The site on this target, a Bacillota protein annotated as flavodoxin/nitric oxide, is built mostly from loops rich in aromatic and other nonpolar side chains. A binder has to shield those greasy surfaces from water while accommodating the polar backbone that runs between them.

Target sequence: MKIGIIVYSYTGNTLSVAERLKTTLEEAGDVVVLESIKAKNENPNTTKIELNVIPDARQYDQIILATPVRGFSVSPIMKTYLENWPNLDAKPIACFVTHAFPFPWLGGNSTLKMMKKLVEDKHAHVVSTGVVNWGSKKRESDIQKILTDFSDRKIWS

The starting design is a three-helix minibinder of 63 residues: QKEFRKEDYASTPEGRQFYNILVELKNMGMLEEYRKLREEIRKRPNESNKEFYKLFAKAMEKQ

In silico complex, binder last:
Amino acid sequence: MKIGIIVYSYTGNTLSVAERLKTTLEEAGDVVVLESIKAKNENPNTTKIELNVIPDARQYDQIILATPVRGFSVSPIMKTYLENWPNLDAKPIACFVTHAFPFPWLGGNSTLKMMKKLVEDKHAHVVSTGVVNWGSKKRESDIQKILTDFSDRKIWS
Amino acid sequence: QKEFRKEDYASTPEGRQFYNILVELKNMGMLEEYRKLREEIRKRPNESNKEFYKLFAKAMEKQ
Repeated sequence: MKIGIIVYSYTGNTLSVAERLKTTLEEAGDVVVLESIKAKNENPNTTKIELNVIPDARQYDQIILATPVRGFSVSPIMKTYLENWPNLDAKPIACFVTHAFPFPWLGGNSTLKMMKKLVEDKHAHVVSTGVVNWGSKKRESDIQKILTDFSDRKIWS
Repeated sequence: QKEFRKEDYASTPEGRQFYNILVELKNMGMLEEYRKLREEIRKRPNESNKEFYKLFAKAMEKQ
């Protein structure tokens, strides 16, 4: 099984969780590739995003998307990446986000809802989601839940 | 149900920043989140709101 972890990360927090997930999946015997999305212009206020590094989602059997919450929604960089996806023909997708606000309903859940719509507009389907509250004592338990849920072969079948 | 007003938050920089968060949620059309956040504040004594606002100020710096 070839798994792609496609991450956008601003401060490295999201990337660190993705790296732990990569290790967990590799220890379970999967072939895992971790790729970062890069933009040419990192100004978050621009309405026009041009990507410099564009991971090819078609090469993976399973895809894990990861991004920090930007304000209260999906990062414009991740949004642009997903909007430019080809038809993924029912490919299974798992998504997690990291955020600092104390409530998952404040930005985390809304971002996941936006990501689900973007993914499903490309004819893939979201099989699991997770939120990591980076600013709380629950950070590690949130991460452990993602490691457990996203390595569970039942969600991918 | 009490309307949130700018003067209710004016006593600290963190309170003013929190008011801006409420305005931003409303402007973005995130009305359910706006309602829930207002309810969290409405349930709290005024004395505890300062620490709550500081929590959000720190979160804004990290995002």

All structures here are computed, and every change in binding is a model's prediction rather than a measurement. Each step mutates the template, meaning the best design so far, and is compared with it.

## Step 1: position 56

Introduced into the binder, phenylalanine 56 to methionine gives a predicted affinity that is improved. In helix 3, Phe56 lay against the target's Phe101, Pro102, Phe103 and Leu106, while Met56 keeps only Phe101 and Pro102. Elsewhere, binder Leu37 reaches target Leu106, Met60 reaches Phe72, and Gln63 reaches Val69. The flexible side chain may let its neighbors settle closer. Met56 enters the template.

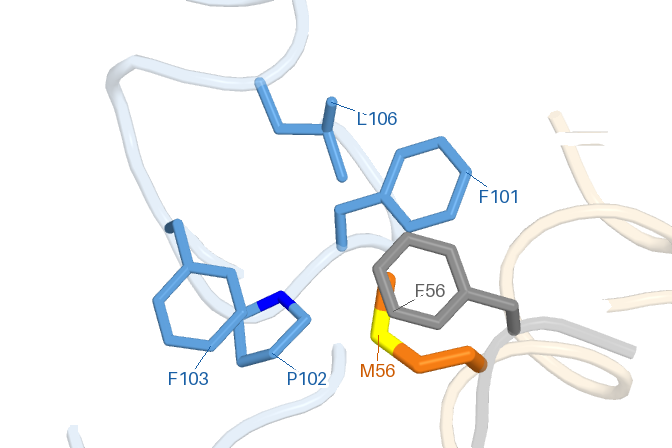
Phenylalanine 56 to methionine beside target Phe101, Pro102, Phe103 and Leu106, with the old side chain gray, the new one orange and target residues blue. These views use one predicted model apiece and draw its polar contacts as dashes; the text counts only contacts that most of the models share.

## Step 2: positions 41 and 60

Isoleucine 41 to leucine with methionine 60 to tyrosine is predicted to be favorable for binding. Position 41, in helix 2, has no lasting target contact either way. Tyr60 retains methionine's partners, target Phe72 and Phe101. A ring plausibly suits these aromatic neighbors, though the mutations are not tested separately. Both carry forward.

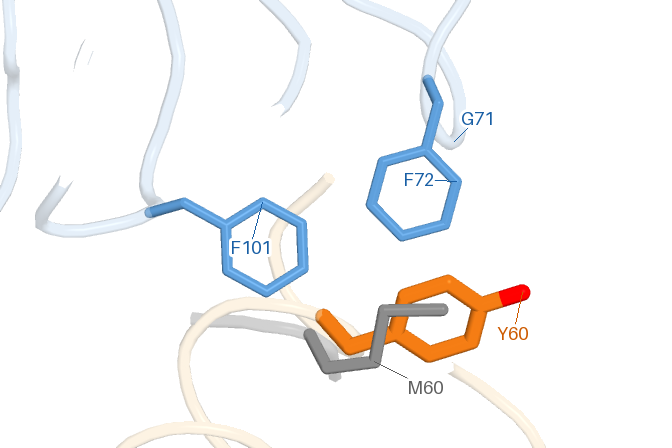
Methionine 60 to tyrosine near target Gly71, Phe72 and Phe101.

## Step 3: position 33

With glutamate 33 mutated to leucine, modelled affinity will probably decrease. Both side chains rest against target Trp105 from helix 2, but binder Ile21 loses its contact with Phe72. Extra hydrophobicity brings no new partner, and the template is unchanged.

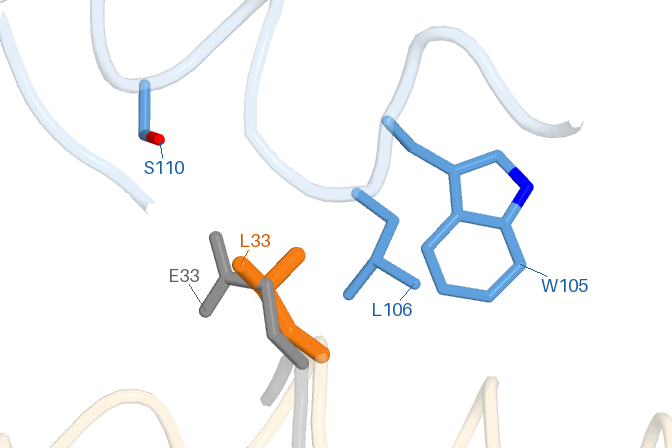
Glutamate 33 to leucine near target Trp105, Leu106 and Ser110.

## Step 4: positions 25 and 44

Leucine 25 to tyrosine with arginine 44 to alanine, compared with the template, produces much looser predicted binding. The model cannot place this variant reliably. In the template, Leu25 of helix 1 touches target Phe72 and Leu106, while the loop residue Arg44 has no regular partner. Crowding by tyrosine is one possible cause. Neither mutation is kept.

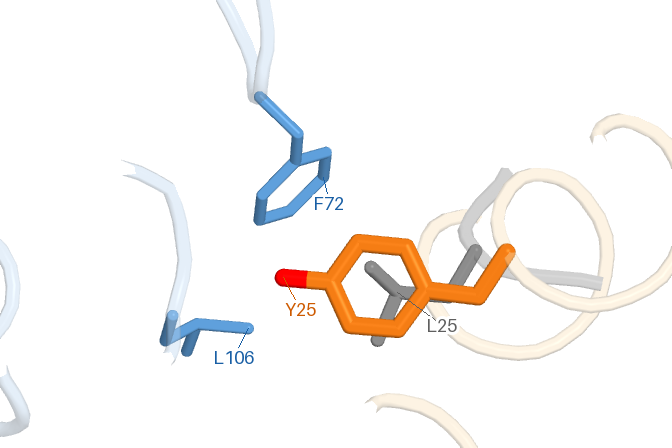
Leucine 25 to tyrosine, overlaid on the earlier pose, beside target Phe72 and Leu106.

## Step 5: positions 24, 33 and 62

Swapping glutamate 24 to tryptophan, glutamate 33 to threonine and lysine 62 to valine is expected to leave a far weaker binder. The template's Glu24 lies on target Phe72 and Glu33 on Trp105, while Lys62 only grazes Ala100. No dependable pose emerges, so contacts cannot assign the blame. The template stands.

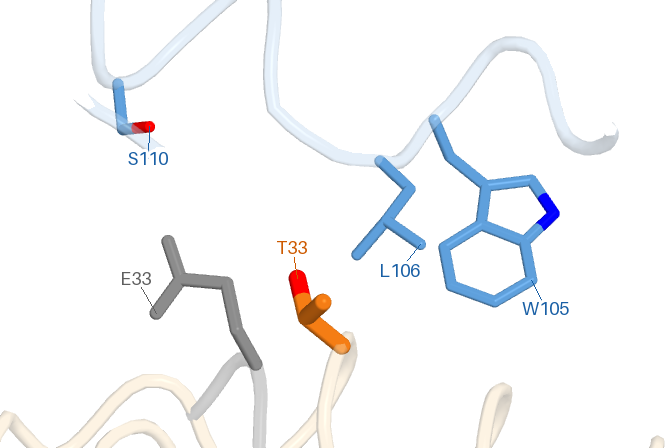
Glutamate 33 to threonine near target Trp105, Leu106 and Ser110.

## Step 6: positions 25, 28 and 63

Together, leucine 25 to methionine, methionine 28 to glutamate and glutamine 63 to serine give a predicted affinity that is severely compromised. Met25 keeps target Phe72 but loses Leu106, and Glu28 leaves Phe72. The terminal Gln63 touched Val69, His99 and Phe101 and hydrogen-bonded with Arg70 and the backbone of Gly71 and Ala100; the shorter serine merely rests on Arg70. Binder Tyr60 gains Gly71, but Leu37 loses Leu106 and Glu40 loses Trp105. These scattered losses probably add up, and the variant is dropped.

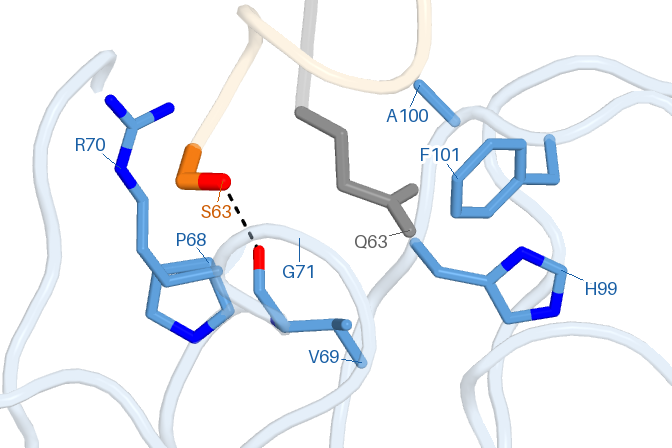
Glutamine 63 to serine among target Val69, Arg70, Gly71, His99, Ala100 and Phe101.

## Step 7: positions 37, 56 and 63

The combination of leucine 37 to methionine, methionine 56 to serine and glutamine 63 to histidine is computed to be highly unfavorable for binding. Its placement is uncertain. Serine would remove nonpolar cover from target Phe101 and Pro102, but Leu37's fit against Trp105 and Leu106 and Gln63's hydrogen bonds are also at stake. None is retained.

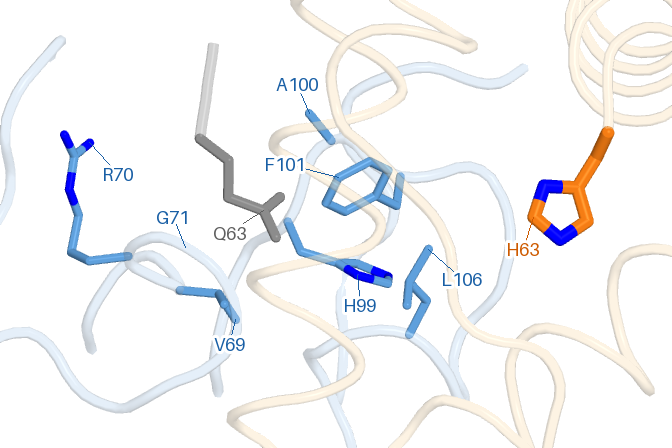
Glutamine 63 to histidine, overlaid on the earlier pose, near target Arg70, Gly71, Ala100 and Phe101.

## Step 8: positions 59 and 60

In the event of alanine 59 to valine plus tyrosine 60 to lysine, predicted affinity will probably fall sharply. No convincing complex is found. Branched valine may crowd target Ala100 and Phe101, where Ala59 sits, and lysine would put a charge where Tyr60 meets Phe72 and Phe101. The template stays.

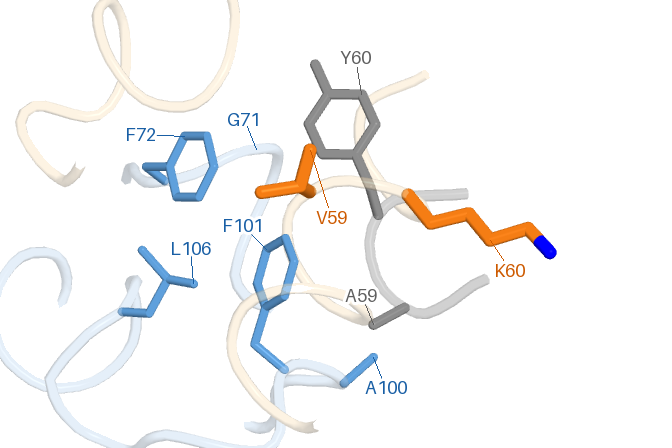
Alanine 59 to valine and tyrosine 60 to lysine, overlaid on the earlier pose, near target Phe72, Ala100 and Phe101.

## Step 9: position 36

Lysine 36 to tyrosine produces much looser modelled binding than the template. Tyr36 still touches target Trp105 from helix 2, but its surroundings shift. Binder Met30 gains Ser110, Glu33 gains Leu106 and Tyr60 gains Gly71, while Leu37 loses Leu106, Glu40 loses Trp105 and Gln63 loses His99. The rigid ring may disturb a fit that flexible lysine allows. Lys36 remains.

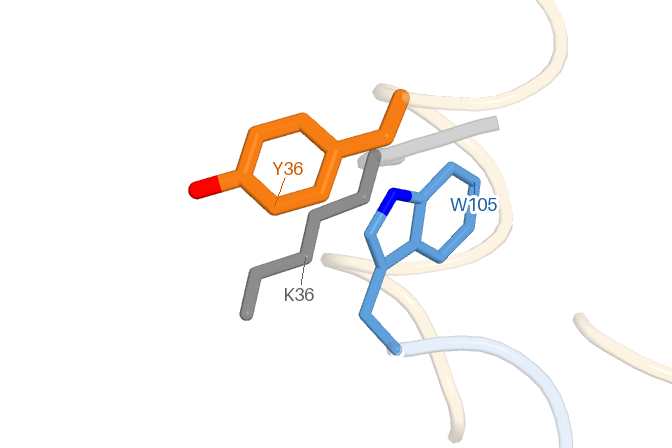
Lysine 36 to tyrosine beside target Trp105.

## Step 10: positions 17, 28 and 49

Swapping glutamine 17 to alanine, methionine 28 to lysine and asparagine 49 to glutamine is predicted to leave a stronger binder. Positions 17 and 49 make no persistent target contact. At position 28 in helix 1, methionine's packing against target Phe72 gives way to a hydrogen bond from lysine to the Gly71 backbone. Binder Glu33 gains Leu106, while Ile21 and Tyr60 lose Phe72 and Gln63 loses Val69. Lysine can donate to a backbone carbonyl, as the glutamate of step 6 normally cannot, but its share of the gain is not isolated. All three mutations join the template.

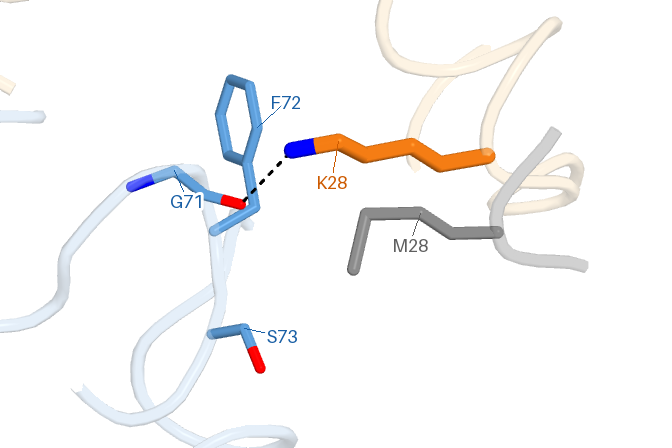
Methionine 28 to lysine near target Gly71, Phe72 and Ser73.

## Step 11: positions 34 and 48

Introducing tyrosine 34 to alanine and serine 48 to alanine gives improved predicted affinity. Neither position engages the target steadily, before or after, and binder Glu33 loses Leu106, so the contacts do not explain the gain. Alanine may help helices 2 and 3 hold their shape. Both mutations carry forward.

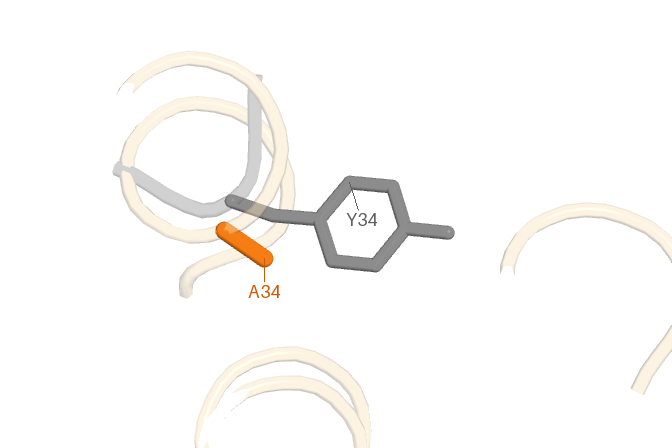
Tyrosine 34 to alanine, with no target residue close enough to draw.

## Step 12: position 52

Phenylalanine 52 to isoleucine is predicted to be strongly unfavorable for binding. Phe52, in helix 3, meets target Phe103 in the template, whereas the variant has no trustworthy pose. Isoleucine is hydrophobic too, so the ring's shape and reach seem to matter. Phe52 stays.

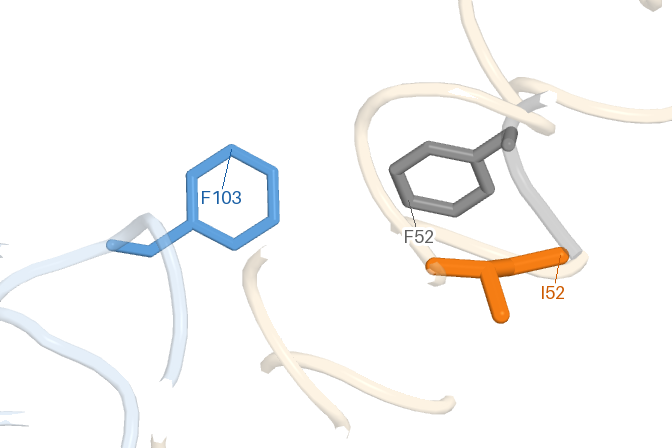
Phenylalanine 52 to isoleucine, overlaid on the earlier pose, beside target Phe103.

## Step 13: positions 59 and 63

With alanine 59 to leucine and glutamine 63 to leucine, computed affinity will probably drop steeply. Leu63 keeps target Phe72 and Phe101, glutamine's partners in the current template. Leu59 holds Phe101 but loses Ala100, and binder Tyr60 comes off Phe101. As in step 8, bulk at position 59 is a suspect, though it never changes alone in either case. Both mutations are discarded.

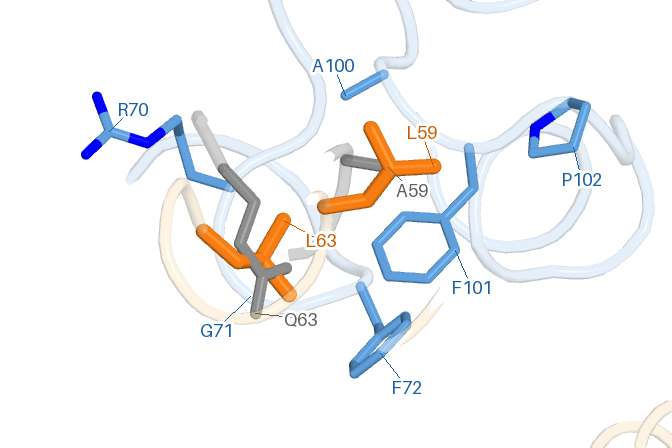
Alanine 59 to leucine and glutamine 63 to leucine near target Phe72, Ala100 and Phe101.

## Step 14: position 59

Alanine 59 to serine, compared with the template, produces roughly equivalent predicted binding. Ser59 stays against target Phe101 and hydrogen-bonds to the Ala100 backbone, and binder Glu33 regains Leu106. A small side chain apparently fits, with the new bond perhaps only repaying the cost of taking a hydroxyl out of water. The template keeps Ala59.

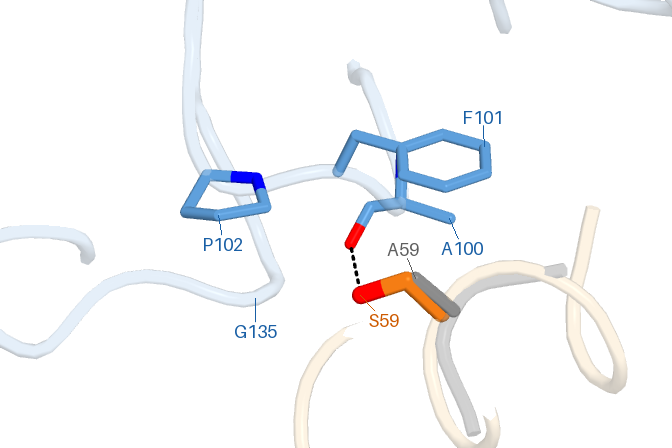
Alanine 59 to serine near target Ala100, Phe101, Pro102 and Gly135.

## Step 15: positions 36, 37 and 52

Swapping lysine 36 to methionine, leucine 37 to isoleucine and phenylalanine 52 to valine is expected to leave a much weaker binder. The model settles on no reliable arrangement. These positions cover target Trp105, Leu106 and Phe103 in the template, and step 12 suggests that losing the Phe52 ring could be enough. Nothing carries forward.

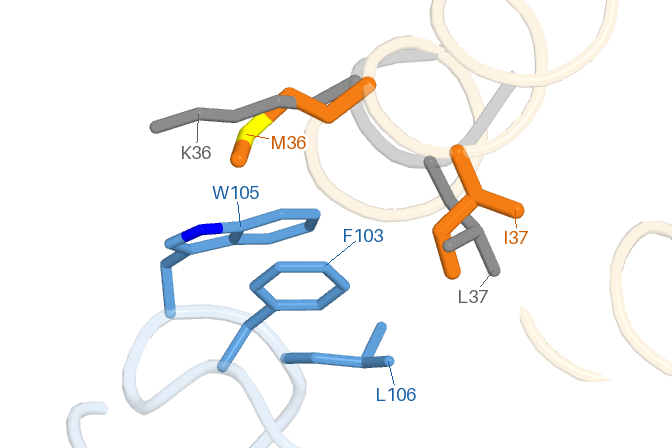
Lysine 36 to methionine and leucine 37 to isoleucine, overlaid on the earlier pose, near target Phe103, Trp105 and Leu106.

## Step 16: positions 33 and 52

Glutamate 33 to lysine together with phenylalanine 52 to tyrosine gives a predicted affinity that is badly compromised. Lys33 still touches target Trp105, and Tyr52 still meets Phe103. Binder Leu37 gains Phe103 as Glu40 loses Trp105. Either the reversed charge or the added hydroxyl could be responsible; these modest shifts do not settle it. The template holds.

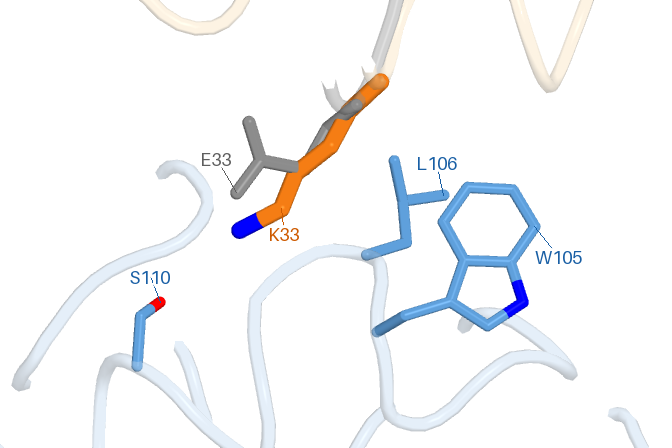
Glutamate 33 to lysine near target Trp105, Leu106 and Ser110.

## Step 17: position 33

Glutamate 33 to leucine, now on the current template, is predicted to be very unfavorable for binding, more so than in step 3. Leu33 only brushes target Trp105, against which glutamate rested. Since leucine kept that contact in step 3 and still lost ground, glutamate's polarity may matter as well as its reach. Glu33 is retained.

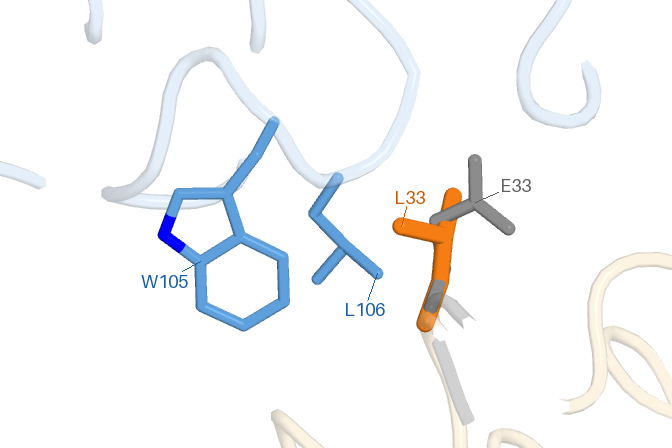
Glutamate 33 to leucine near target Trp105 and Leu106.

## What the target wants

The best design comes from step 11, with a confidently modelled interface and predicted binding far better than the start: QKEFRKEDYASTPEGRAFYNILVELKNKGMLEEARKLREELRKRPNEAQKEFYKLMAKAYEKQ

It carries Ala17, Lys28, Ala34, Leu41, Ala48, Gln49, Met56 and Tyr60.

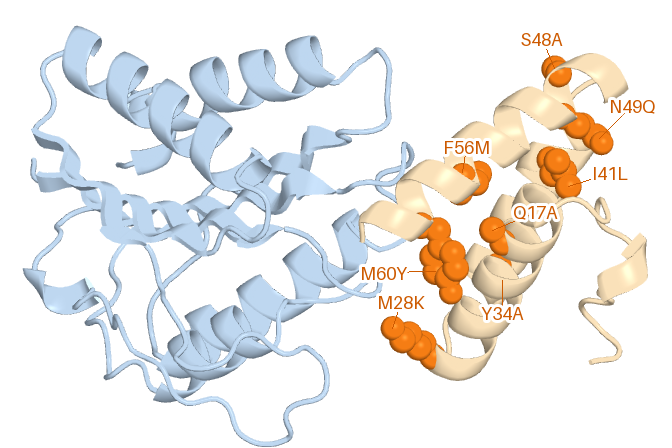
The final complex, with the target pale blue, the binder pale orange and side chains that differ from the start as orange spheres.

The predictions favor closely fitted nonpolar cover for the target's loops. Binder Leu25 and Leu37 share target Leu106, while Glu24, Leu25, Met30 and Gln63 surround Phe72. Binder Ile21, Met56, Ala59, Tyr60 and Gln63 meet Phe101, and Leu55 and Met56 meet Pro102. Single mutations support flexible methionine at 56, phenylalanine at 52 against Phe103, and a small residue, alanine or serine, at 59.

Beside target Trp105, the predictions favor keeping the long, charged Glu33 and Lys36, with Glu40 alongside. A lysine at 28 that bonds to the Gly71 backbone, the ring at 60 and the helix-friendly alanines away from the interface all belong to favored combinations, without individual proof.

The predictions argue against leucine at 33, tyrosine at 36 and isoleucine at 52. Less certainly, since these changes came in groups, they also discourage bulk at 25 or 59, serine at 56, lysine at 60 and replacing Gln63.